Varying a minibinder against a clostridial helicase domain

The surface that the binder covered was formed by helices bearing aromatic and aliphatic side chains, bordered by loops and by both ends of the target chain. It belonged to a helicase C-terminal domain-containing protein from Clostridium.

Target sequence: MIEPRTILTRLDINKCIPFVVYDYLKWSITTGRKIMIFVPKEKNIKKISSYIKEYLNNLLENKLYLYDKSDEKSISKFLNSGNAVLITDSFESFMPNMKNTDIMVYFADNSKFTYKKFVYLCGSVVRGEKDLKGEVIFLANRETEDMEKAKNITRNFNKEAWNMGLLSV

Starting binder, 66 residues: MNWGKKHNITDQHVKNFIDHFRPFMKGFSDEQISAFEQELKTKAKKGPMSLQDMFQLLMKFLEKNN

Structure prediction before any mutation:
Amino acid sequence: MIEPRTILTRLDINKCIPFVVYDYLKWSITTGRKIMIFVPKEKNIKKISSYIKEYLNNLLENKLYLYDKSDEKSISKFLNSGNAVLITDSFESFMPNMKNTDIMVYFADNSKFTYKKFVYLCGSVVRGEKDLKGEVIFLANRETEDMEKAKNITRNFNKEAWNMGLLSV
Amino acid sequence: MNWGKKHNITDQHVKNFIDHFRPFMKGFSDEQISAFEQELKTKAKKGPMSLQDMFQLLMKFLEKNN
């Protein structure tokens, strides 16, 4: 199970998105990877996509997908793409066994994101002998009890599995 | 961590997996959880499984109540 990485930074969506987000998107696309960005609200999809298009338009031409429950074709196109970005507020957009895909939870300190949802995401990133790079990132203003609980659940699961000989480095 | 690697999963491994995720199953009856545990044990006898395979089956089980 993927142990999530927390990035604590000031998130003010009315001003900007952090440069670390732009850097991660550039890295993901240029290395041939996909990324799903989960946001708490539908309006966040529009705002974040607007900032991304302004800064990364040439890089993300025809590779940025938005899902807000009105366009299920966007999910199919994302899954069939070799490298792409999906922004969604919907957990039902999540697909098991997503290969070559990283997850970012934007506003992970929002009350919409519970520890069970975090553990769901941490278990859904595919890692195998050929893909050891999959990540789950919590992007937040502050650390929450649900974030800490999800990290502890994931870590304890991996410790038990390691002790039983069910994990490899 | 390579949690996608296949292993010969024992009945005790399945029991430990269910016990770890039992807090996620509070909306299910004991019969539903026992049936899921038996499904995992049966699949594990048919061939090697990964922890990721088991987790994906858990996600499908949890979706039945959504």
């Amino acid at each position: 199970m993927i142990e999530p990485r927390t990035i604590l930074t000031r998130l003010d969506i009315n001003k900007c998105i952090p440069f670390v987000v732009y850097d991660y998107l550039k890295w993901s696309i240029t290395t041939g990877r996909k990324i799903m960005i989960f946001v708490p609200k539908e309006k966040n999809i529009k705002k974040i996509s607007s900032y991304i298009k302004e800064y990364l338009n040439n890089l993300l031409e025809n590779k940025l997908y938005l899902y807000d429950k009105s366009d299920e074709k966007s999910i199919s196109k994302f899954l069939n793409s070799g490298n792409a970005v999906l922004i969604t507020d919907s957990f039902e957009s999540f697909m098991p066994n997503m290969k070559n895909t990283d997850i970012m939870v934007y506003f992970a300190d929002n009350s919409k994101f519970t520890y069970k949802k975090f553990v769901y995401l941490c278990g859904s990133v595919v890692r195998g002998e050929k893909d050891l790079k999959g990540e789950v990132i919590f992007l937040a203003n502050r650390e929450t009890e649900d974030m800490e609980k999800a990290k502890n659940i994931t870590r304890n699961f991996n410790k038990e599995a390691w002790n039983m000989g069910l994990l490899s480095v | 961590m390579n949690w996608g690697k296949k292993h010969n999963i024992t009945d005790q491994h399945v029991k430990n997996f269910i016990d770890h995720f039992r807090p996620f199953m509070k909306g299910f009856s004991d019969e539903q959880i026992s049936a899921f545990e038996q499904e995992l044990k049966t699949k594990a006898k048919k061939g090697p499984m990964s922890l990721q395979d088991m987790f994906q089956l858990l996600m499908k089980f949890l979706e039945k109540n959504n």

All structures, and all gains, losses and neutral effects described here, were computational estimates rather than measurements. The starting binder met the target through its N-terminal loop and its first and third helices. Each variant carried one edit and was compared with the baseline, the best design up to that point.

The binder bearing W3F was predicted to engage the target about as tightly as the baseline did. Trp3, in the binder's N-terminal loop, had rested against the target's Met1, Gly123 and Phe157. The smaller ring kept Met1 but exchanged the others for Ile2, Arg127, Asn158 and Leu167, and the residue formed a backbone hydrogen bond with Arg127. The new contacts may have offset those lost, and the baseline stayed as it was.

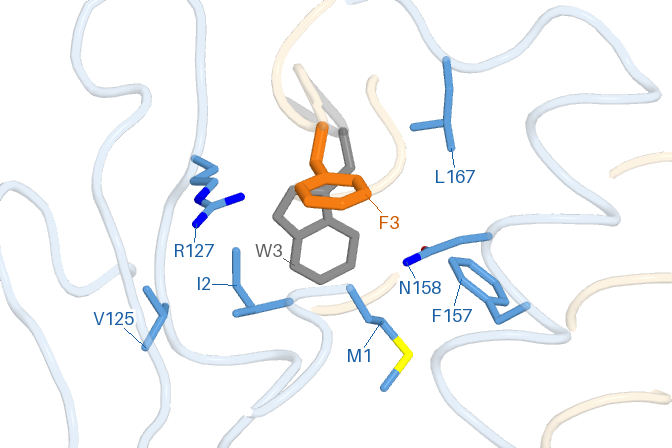
W3F near the target's Met1, Arg127, Phe157 and Leu167, with the old side chain in gray, the new one in orange and target residues in blue. Dashes in these pictures mark polar contacts in a single prediction; the text goes by what most predictions agree on, which may be fewer bonds.

Were Q52E adopted, the target was expected to be held more weakly. Gln52, on the binder's third helix, had touched the target's Val126 and formed a hydrogen bond to the backbone of Val125. Glutamate kept only the Val126 contact. A carboxylate cannot donate a hydrogen bond as an amide can, and its charge may have been poorly accommodated against this loop.

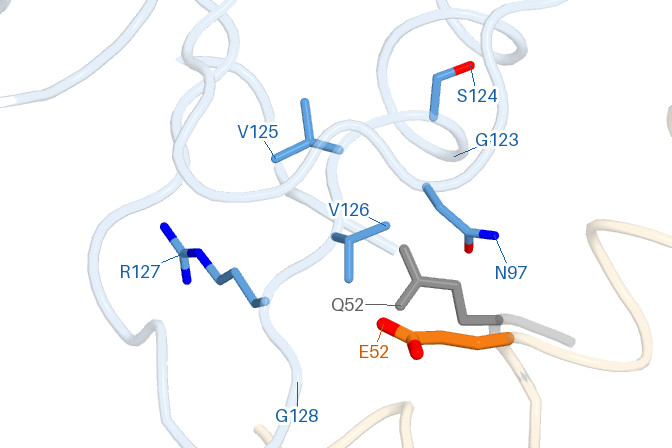
Q52E beside the target's Val125, Val126 and Arg127.

When F17L was put into the binder, predicted affinity fell. Leucine at this first-helix position still touched the target's Phe157, as phenylalanine had, but the binder's Leu51 lost its contact with that ring, and its Trp3 and His20 lost contacts with Gly123 and Ile153, respectively. The larger aromatic side chain probably helped to organize the surrounding packing.

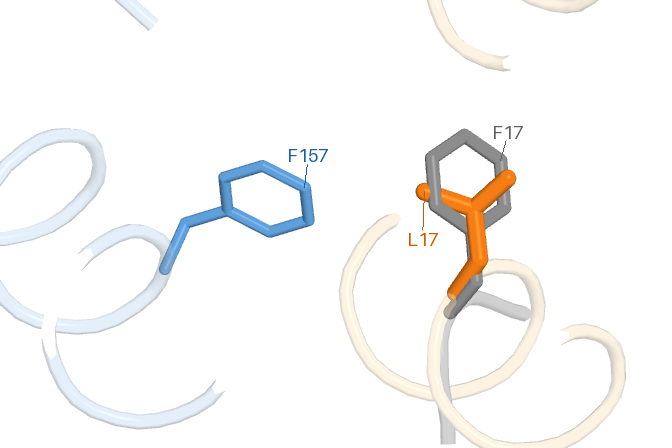
F17L with the target's Phe157.

Under F21I, predicted binding was essentially unaffected. Phe21, also on the first helix, had lain against the target's Met1 and Phe157, whereas isoleucine only grazed Ile153 and Asn156. The whole binder shifted, giving up hydrogen bonds to the target's Leu166 and Ser168 while its Phe17 and His20 reached the target's Glu160. The tie thus reflected a different pose and did not show that isoleucine could fill the original site. Phe21 was retained.

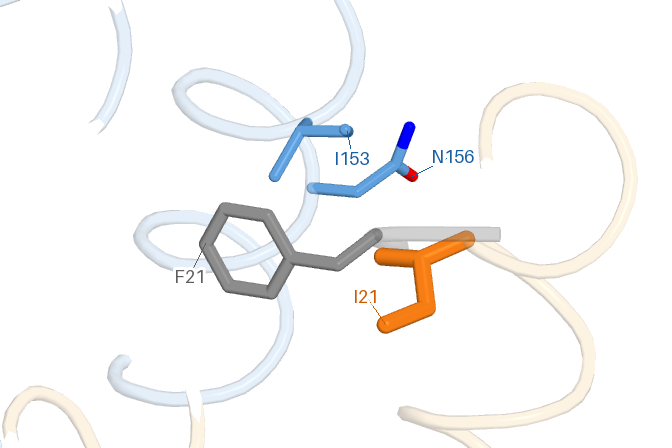
F21I near the target's Ile153 and Asn156, with the old binder laid onto the new pose.

Carrying F21M, the binder was predicted to attach less firmly. Methionine preserved the contact with the target's Phe157 but not the one with Met1. With no shift in pose to supply other partners, a flexible chain seemed a poor substitute for a broad, flat ring.

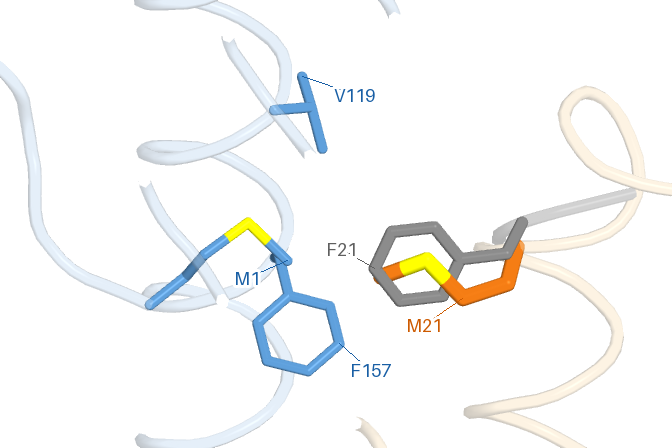
F21M among the target's Met1, Val119 and Phe157.

After H13F, the modelled interface was plausibly less stable. His13, on the binder's first helix, had touched the target's Met164 and Leu166, and phenylalanine kept both while adding Phe157. Elsewhere the binder's Trp3 changed partners and its Gln52 lost a hydrogen bond, although new hydrogen bonds also appeared. These mixed changes offered no clear explanation, but an added nonpolar contact was evidently no guarantee of improvement.

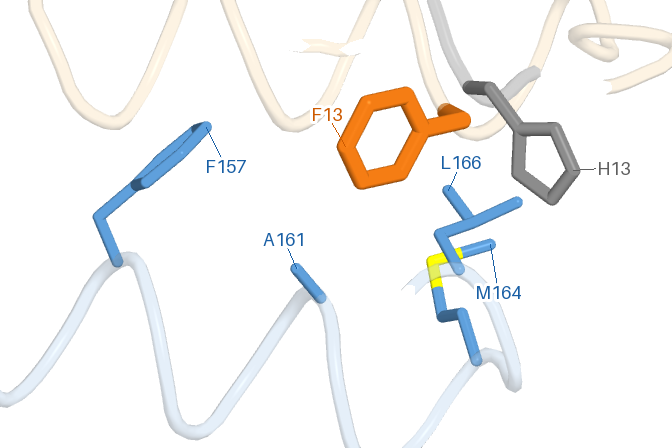
H13F beside the target's Phe157, Met164 and Leu166.

The binder bearing I9Y was computed to engage the target less tightly than the baseline. Tyrosine touched the target's Leu166, just as isoleucine had, and found no further partner. In the same binder loop, Asn2 lost its backbone hydrogen bond to the target's Ser168, suggesting that the bulky ring disturbed the loop's fit against the target's C-terminal tail.

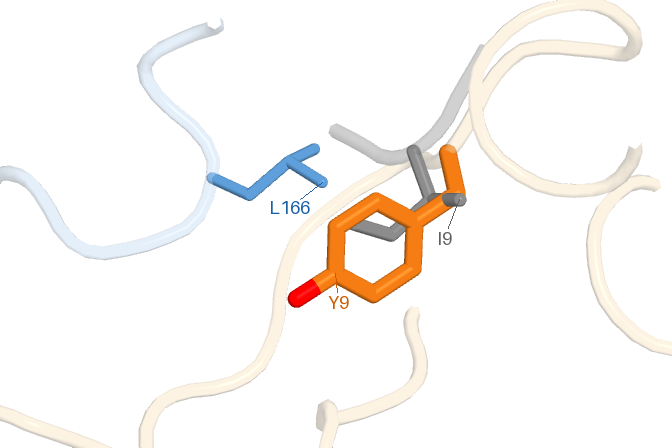
I9Y with the target's Leu166.

With F24W in place, a weaker hold on the target was expected. Phe24, on the binder's first helix, had fitted among the target's Tyr115, Lys116, Val119 and Ile153. Tryptophan lost Ile153, as did the binder's nearby His20, and the binder's Phe21 parted from the target's Met1. The larger ring apparently could not settle into this site without unseating its neighbors.

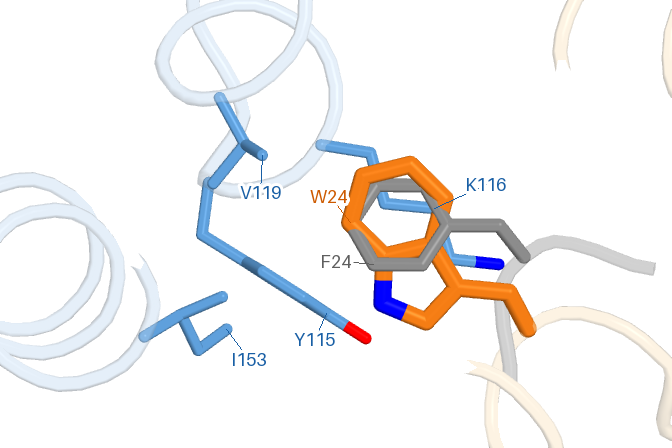
F24W among the target's Tyr115, Lys116, Val119 and Ile153.

When H20F was introduced, predicted affinity rose. His20, on the binder's first helix, had lain against the target's Ile153, Asn156 and Phe157, with a hydrogen bond to the Ile153 backbone. Phenylalanine could not make that bond, but it kept those packing partners and added Glu160. A nonpolar ring beside Ile153 and Phe157 was probably worth more than the polar interaction it replaced. The binder's Gln52 also lost its bond to the target's Val125, so that bond was not essential. H20F was carried forward into the baseline.

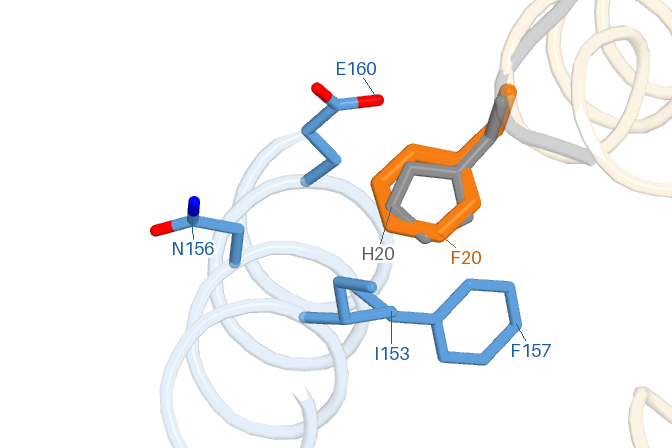
H20F among the target's Ile153, Asn156, Phe157 and Glu160.

Under F20W, predicted binding was worse than for the new baseline. Tryptophan still touched the target's Asn156 and Glu160 but lost Ile153 and Phe157, the hydrophobic part of the site. The double ring seemed too large to sit where phenylalanine had, leaving it with only polar neighbors on the target.

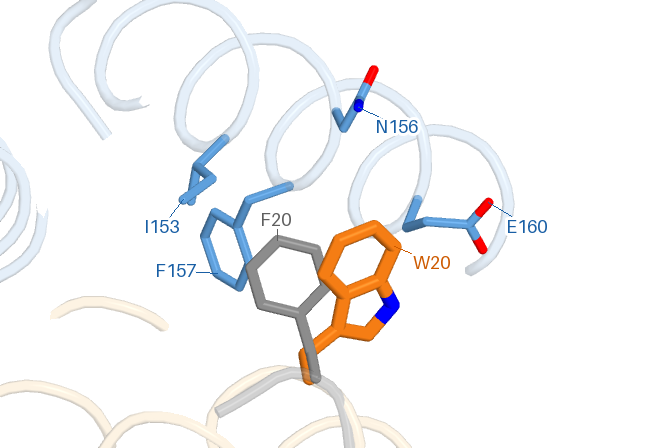
F20W with the target's Ile153, Asn156, Phe157 and Glu160.

Carrying F21L, the binder was expected to attach far less firmly. Like methionine, leucine touched the target's Phe157 but no longer reached Met1, and the backbone hydrogen bond between the binder's Asn2 and the target's Ser168 also disappeared. Hydrophobic character alone was apparently insufficient here, although the contacts did not fully account for the size of the drop.

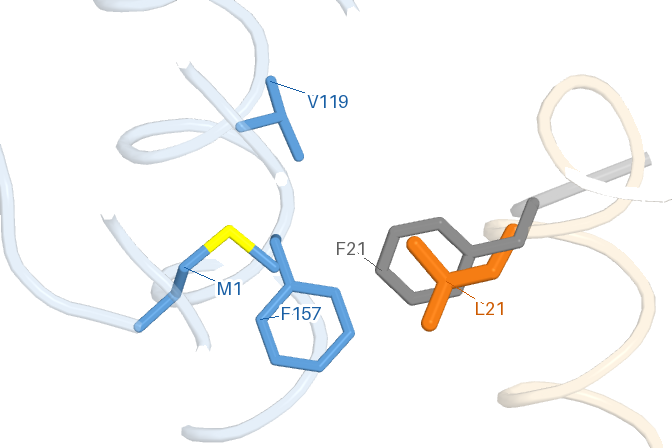
F21L among the target's Met1, Val119 and Phe157.

After F21Y, the modelled interface appeared much less stable. Tyrosine retained the contacts with the target's Met1 and Phe157, while the binder's Phe20 lost Glu160, a modest change for so large an effect. One possible cause was the added hydroxyl, which is costly to bury without a hydrogen-bond partner. Merely reaching Met1 was therefore not enough.

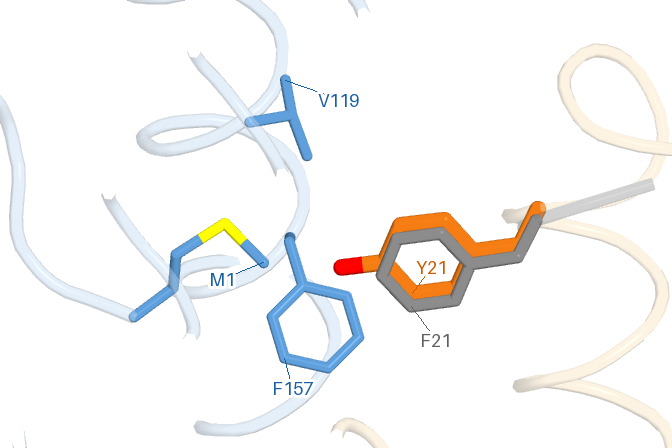
F21Y among the target's Met1, Val119 and Phe157.

The binder bearing M59K was predicted to engage the target more tightly than the baseline. Met59, on the binder's third helix, had rested on the target's Tyr120. Lysine preserved that contact and added a hydrogen bond to Ser124, while the binder's Glu63, one turn along, gained a hydrogen bond to Tyr120. Lysine probably suited the site because its hydrocarbon stem could lie against the ring while its amino group reached a polar partner. M59K joined H20F in the baseline.

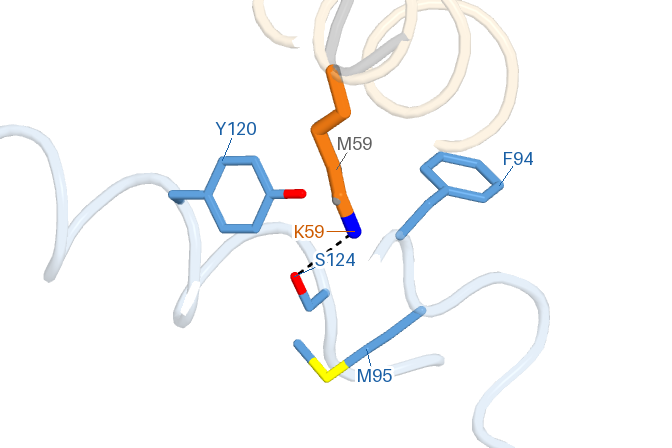
M59K near the target's Phe94, Tyr120 and Ser124.

Were W3T adopted, the target was expected to be held more weakly. Threonine gave up tryptophan's contacts with the target's Met1, Gly123 and Phe157 and touched only Leu167. Since phenylalanine had been tolerated here, the likely shortcoming was the lack of a large nonpolar surface.

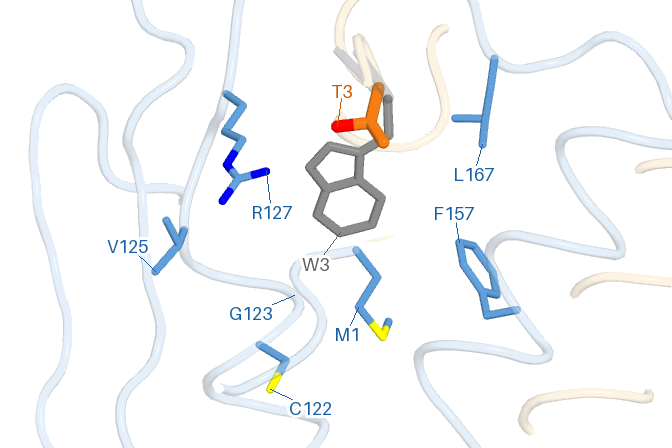
W3T near the target's Met1, Gly123, Phe157 and Leu167.

When W3F was put into the current baseline, predicted affinity held roughly steady. The ring again lay against the target's Met1, Ile2, Arg127, Asn158 and Leu167, leaving Gly123 and Phe157. The binder's Gln52 gained hydrogen bonds to the target's Asn97 and Arg127, without a net advantage. Either aromatic residue seemed serviceable, and Trp3 remained.

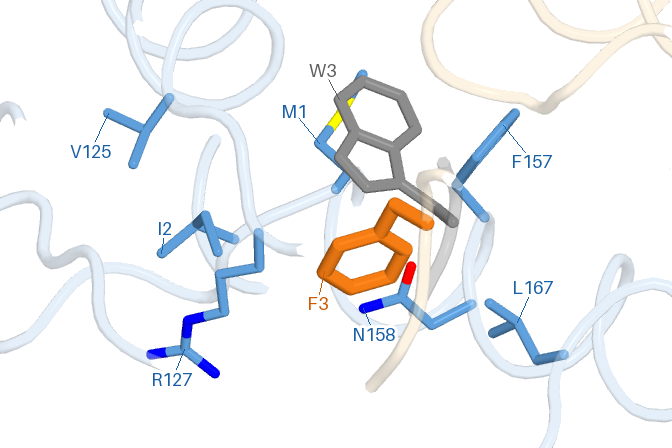
W3F near the target's Met1, Ile2, Arg127, Asn158 and Leu167.

Under K60A, predicted binding was about the same. Lys60, on the binder's third helix, had touched the target's Phe94, whereas alanine made no lasting contact. That interaction probably contributed little, and the baseline was left unchanged.

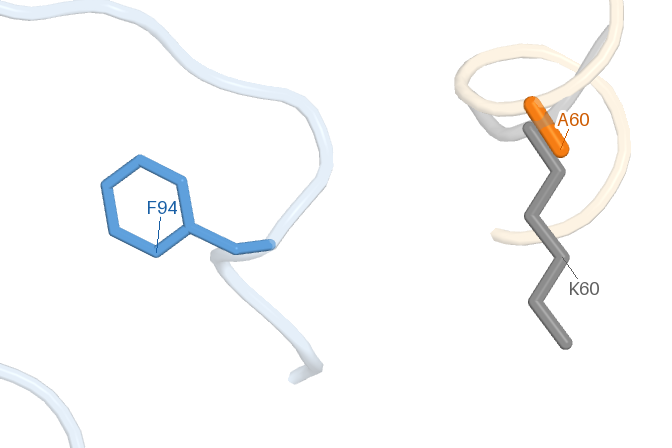
K60A with the target's Phe94.

Carrying F24M, the binder was predicted to attach less firmly. Methionine kept the target's Tyr115, Lys116 and Val119 but, like tryptophan, missed Ile153. The backbone hydrogen bond from the binder's adjacent Pro23 to the target's Lys116 was lost as well. The slimmer side chain presumably filled the site less completely.

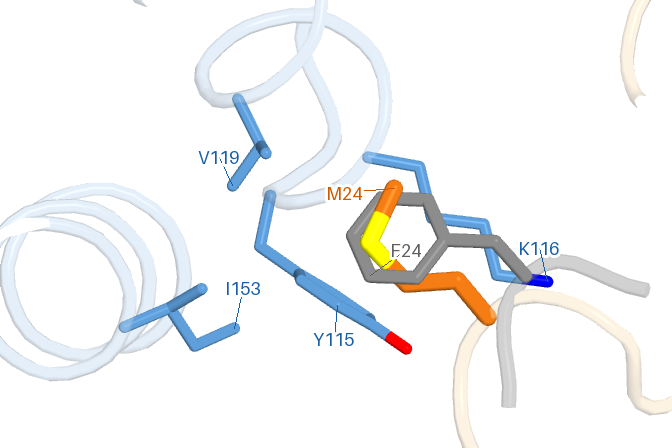
F24M among the target's Tyr115, Lys116, Val119 and Ile153.

After K45R, the modelled interface was plausibly as stable as before. Position 45 lay on the binder's second helix, where neither lysine nor arginine made persistent contact with the target. Small changes appeared along the third helix, but exchanging one positive side chain for another away from the interface brought no evident benefit, and Lys45 was kept.

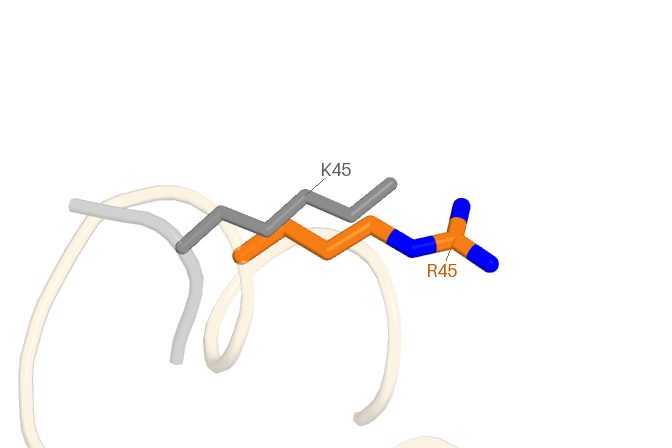
K45R, with no target residue close enough to be drawn.

The binder bearing F24Y was computed to engage the target less tightly than the baseline. Tyrosine touched the target's Tyr115, Lys116 and Val119 but not Ile153. Every replacement tried at this position had lost that contact, suggesting that the unsubstituted phenyl ring best spanned the site.

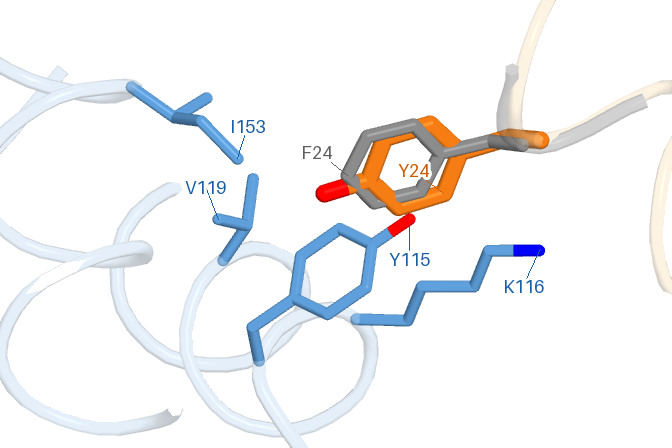
F24Y among the target's Tyr115, Lys116, Val119 and Ile153.

The best design overall combined H20F and M59K. It was predicted to bind far better than the starting binder, and its interface was modelled with confidence.

Final binder: MNWGKKHNITDQHVKNFIDFFRPFMKGFSDEQISAFEQELKTKAKKGPMSLQDMFQLLKKFLEKNN

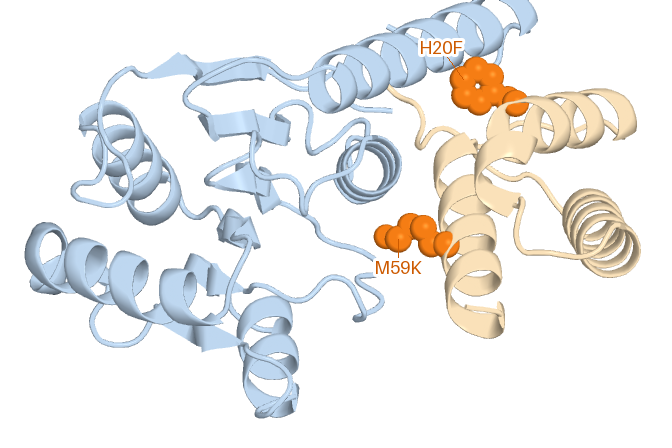
The whole final complex, with the target in pale blue, the binder in pale orange and the side chains changed by H20F and M59K as orange spheres.

For this target, the predictions favored a row of phenylalanines on the binder's first helix: Phe17 against the target's Phe157, Phe20 against Ile153 and Phe157, Phe21 against Met1 and Phe157, and Phe24 spanning Tyr115, Lys116, Val119 and Ile153. They also favored a large aromatic residue at binder position 3 and a lysine at 59 that could both lie on the target's Tyr120 and bond to Ser124. The binder's Leu51 and Phe55 added hydrophobic contacts but were never varied, while positions 45 and 60 tolerated the edits tried.

The predictions argued against tryptophan at binder positions 20 and 24, tyrosine at 21 and 24, and aliphatic replacements for Phe17, Phe21 and Phe24, of which only Ile21 broke even, in a shifted pose. They also preferred Ile9 to tyrosine, His13 to phenylalanine and Gln52 to glutamate. Above all, they favored side chains matched in size and polarity to each site over added bulk or additional contacts.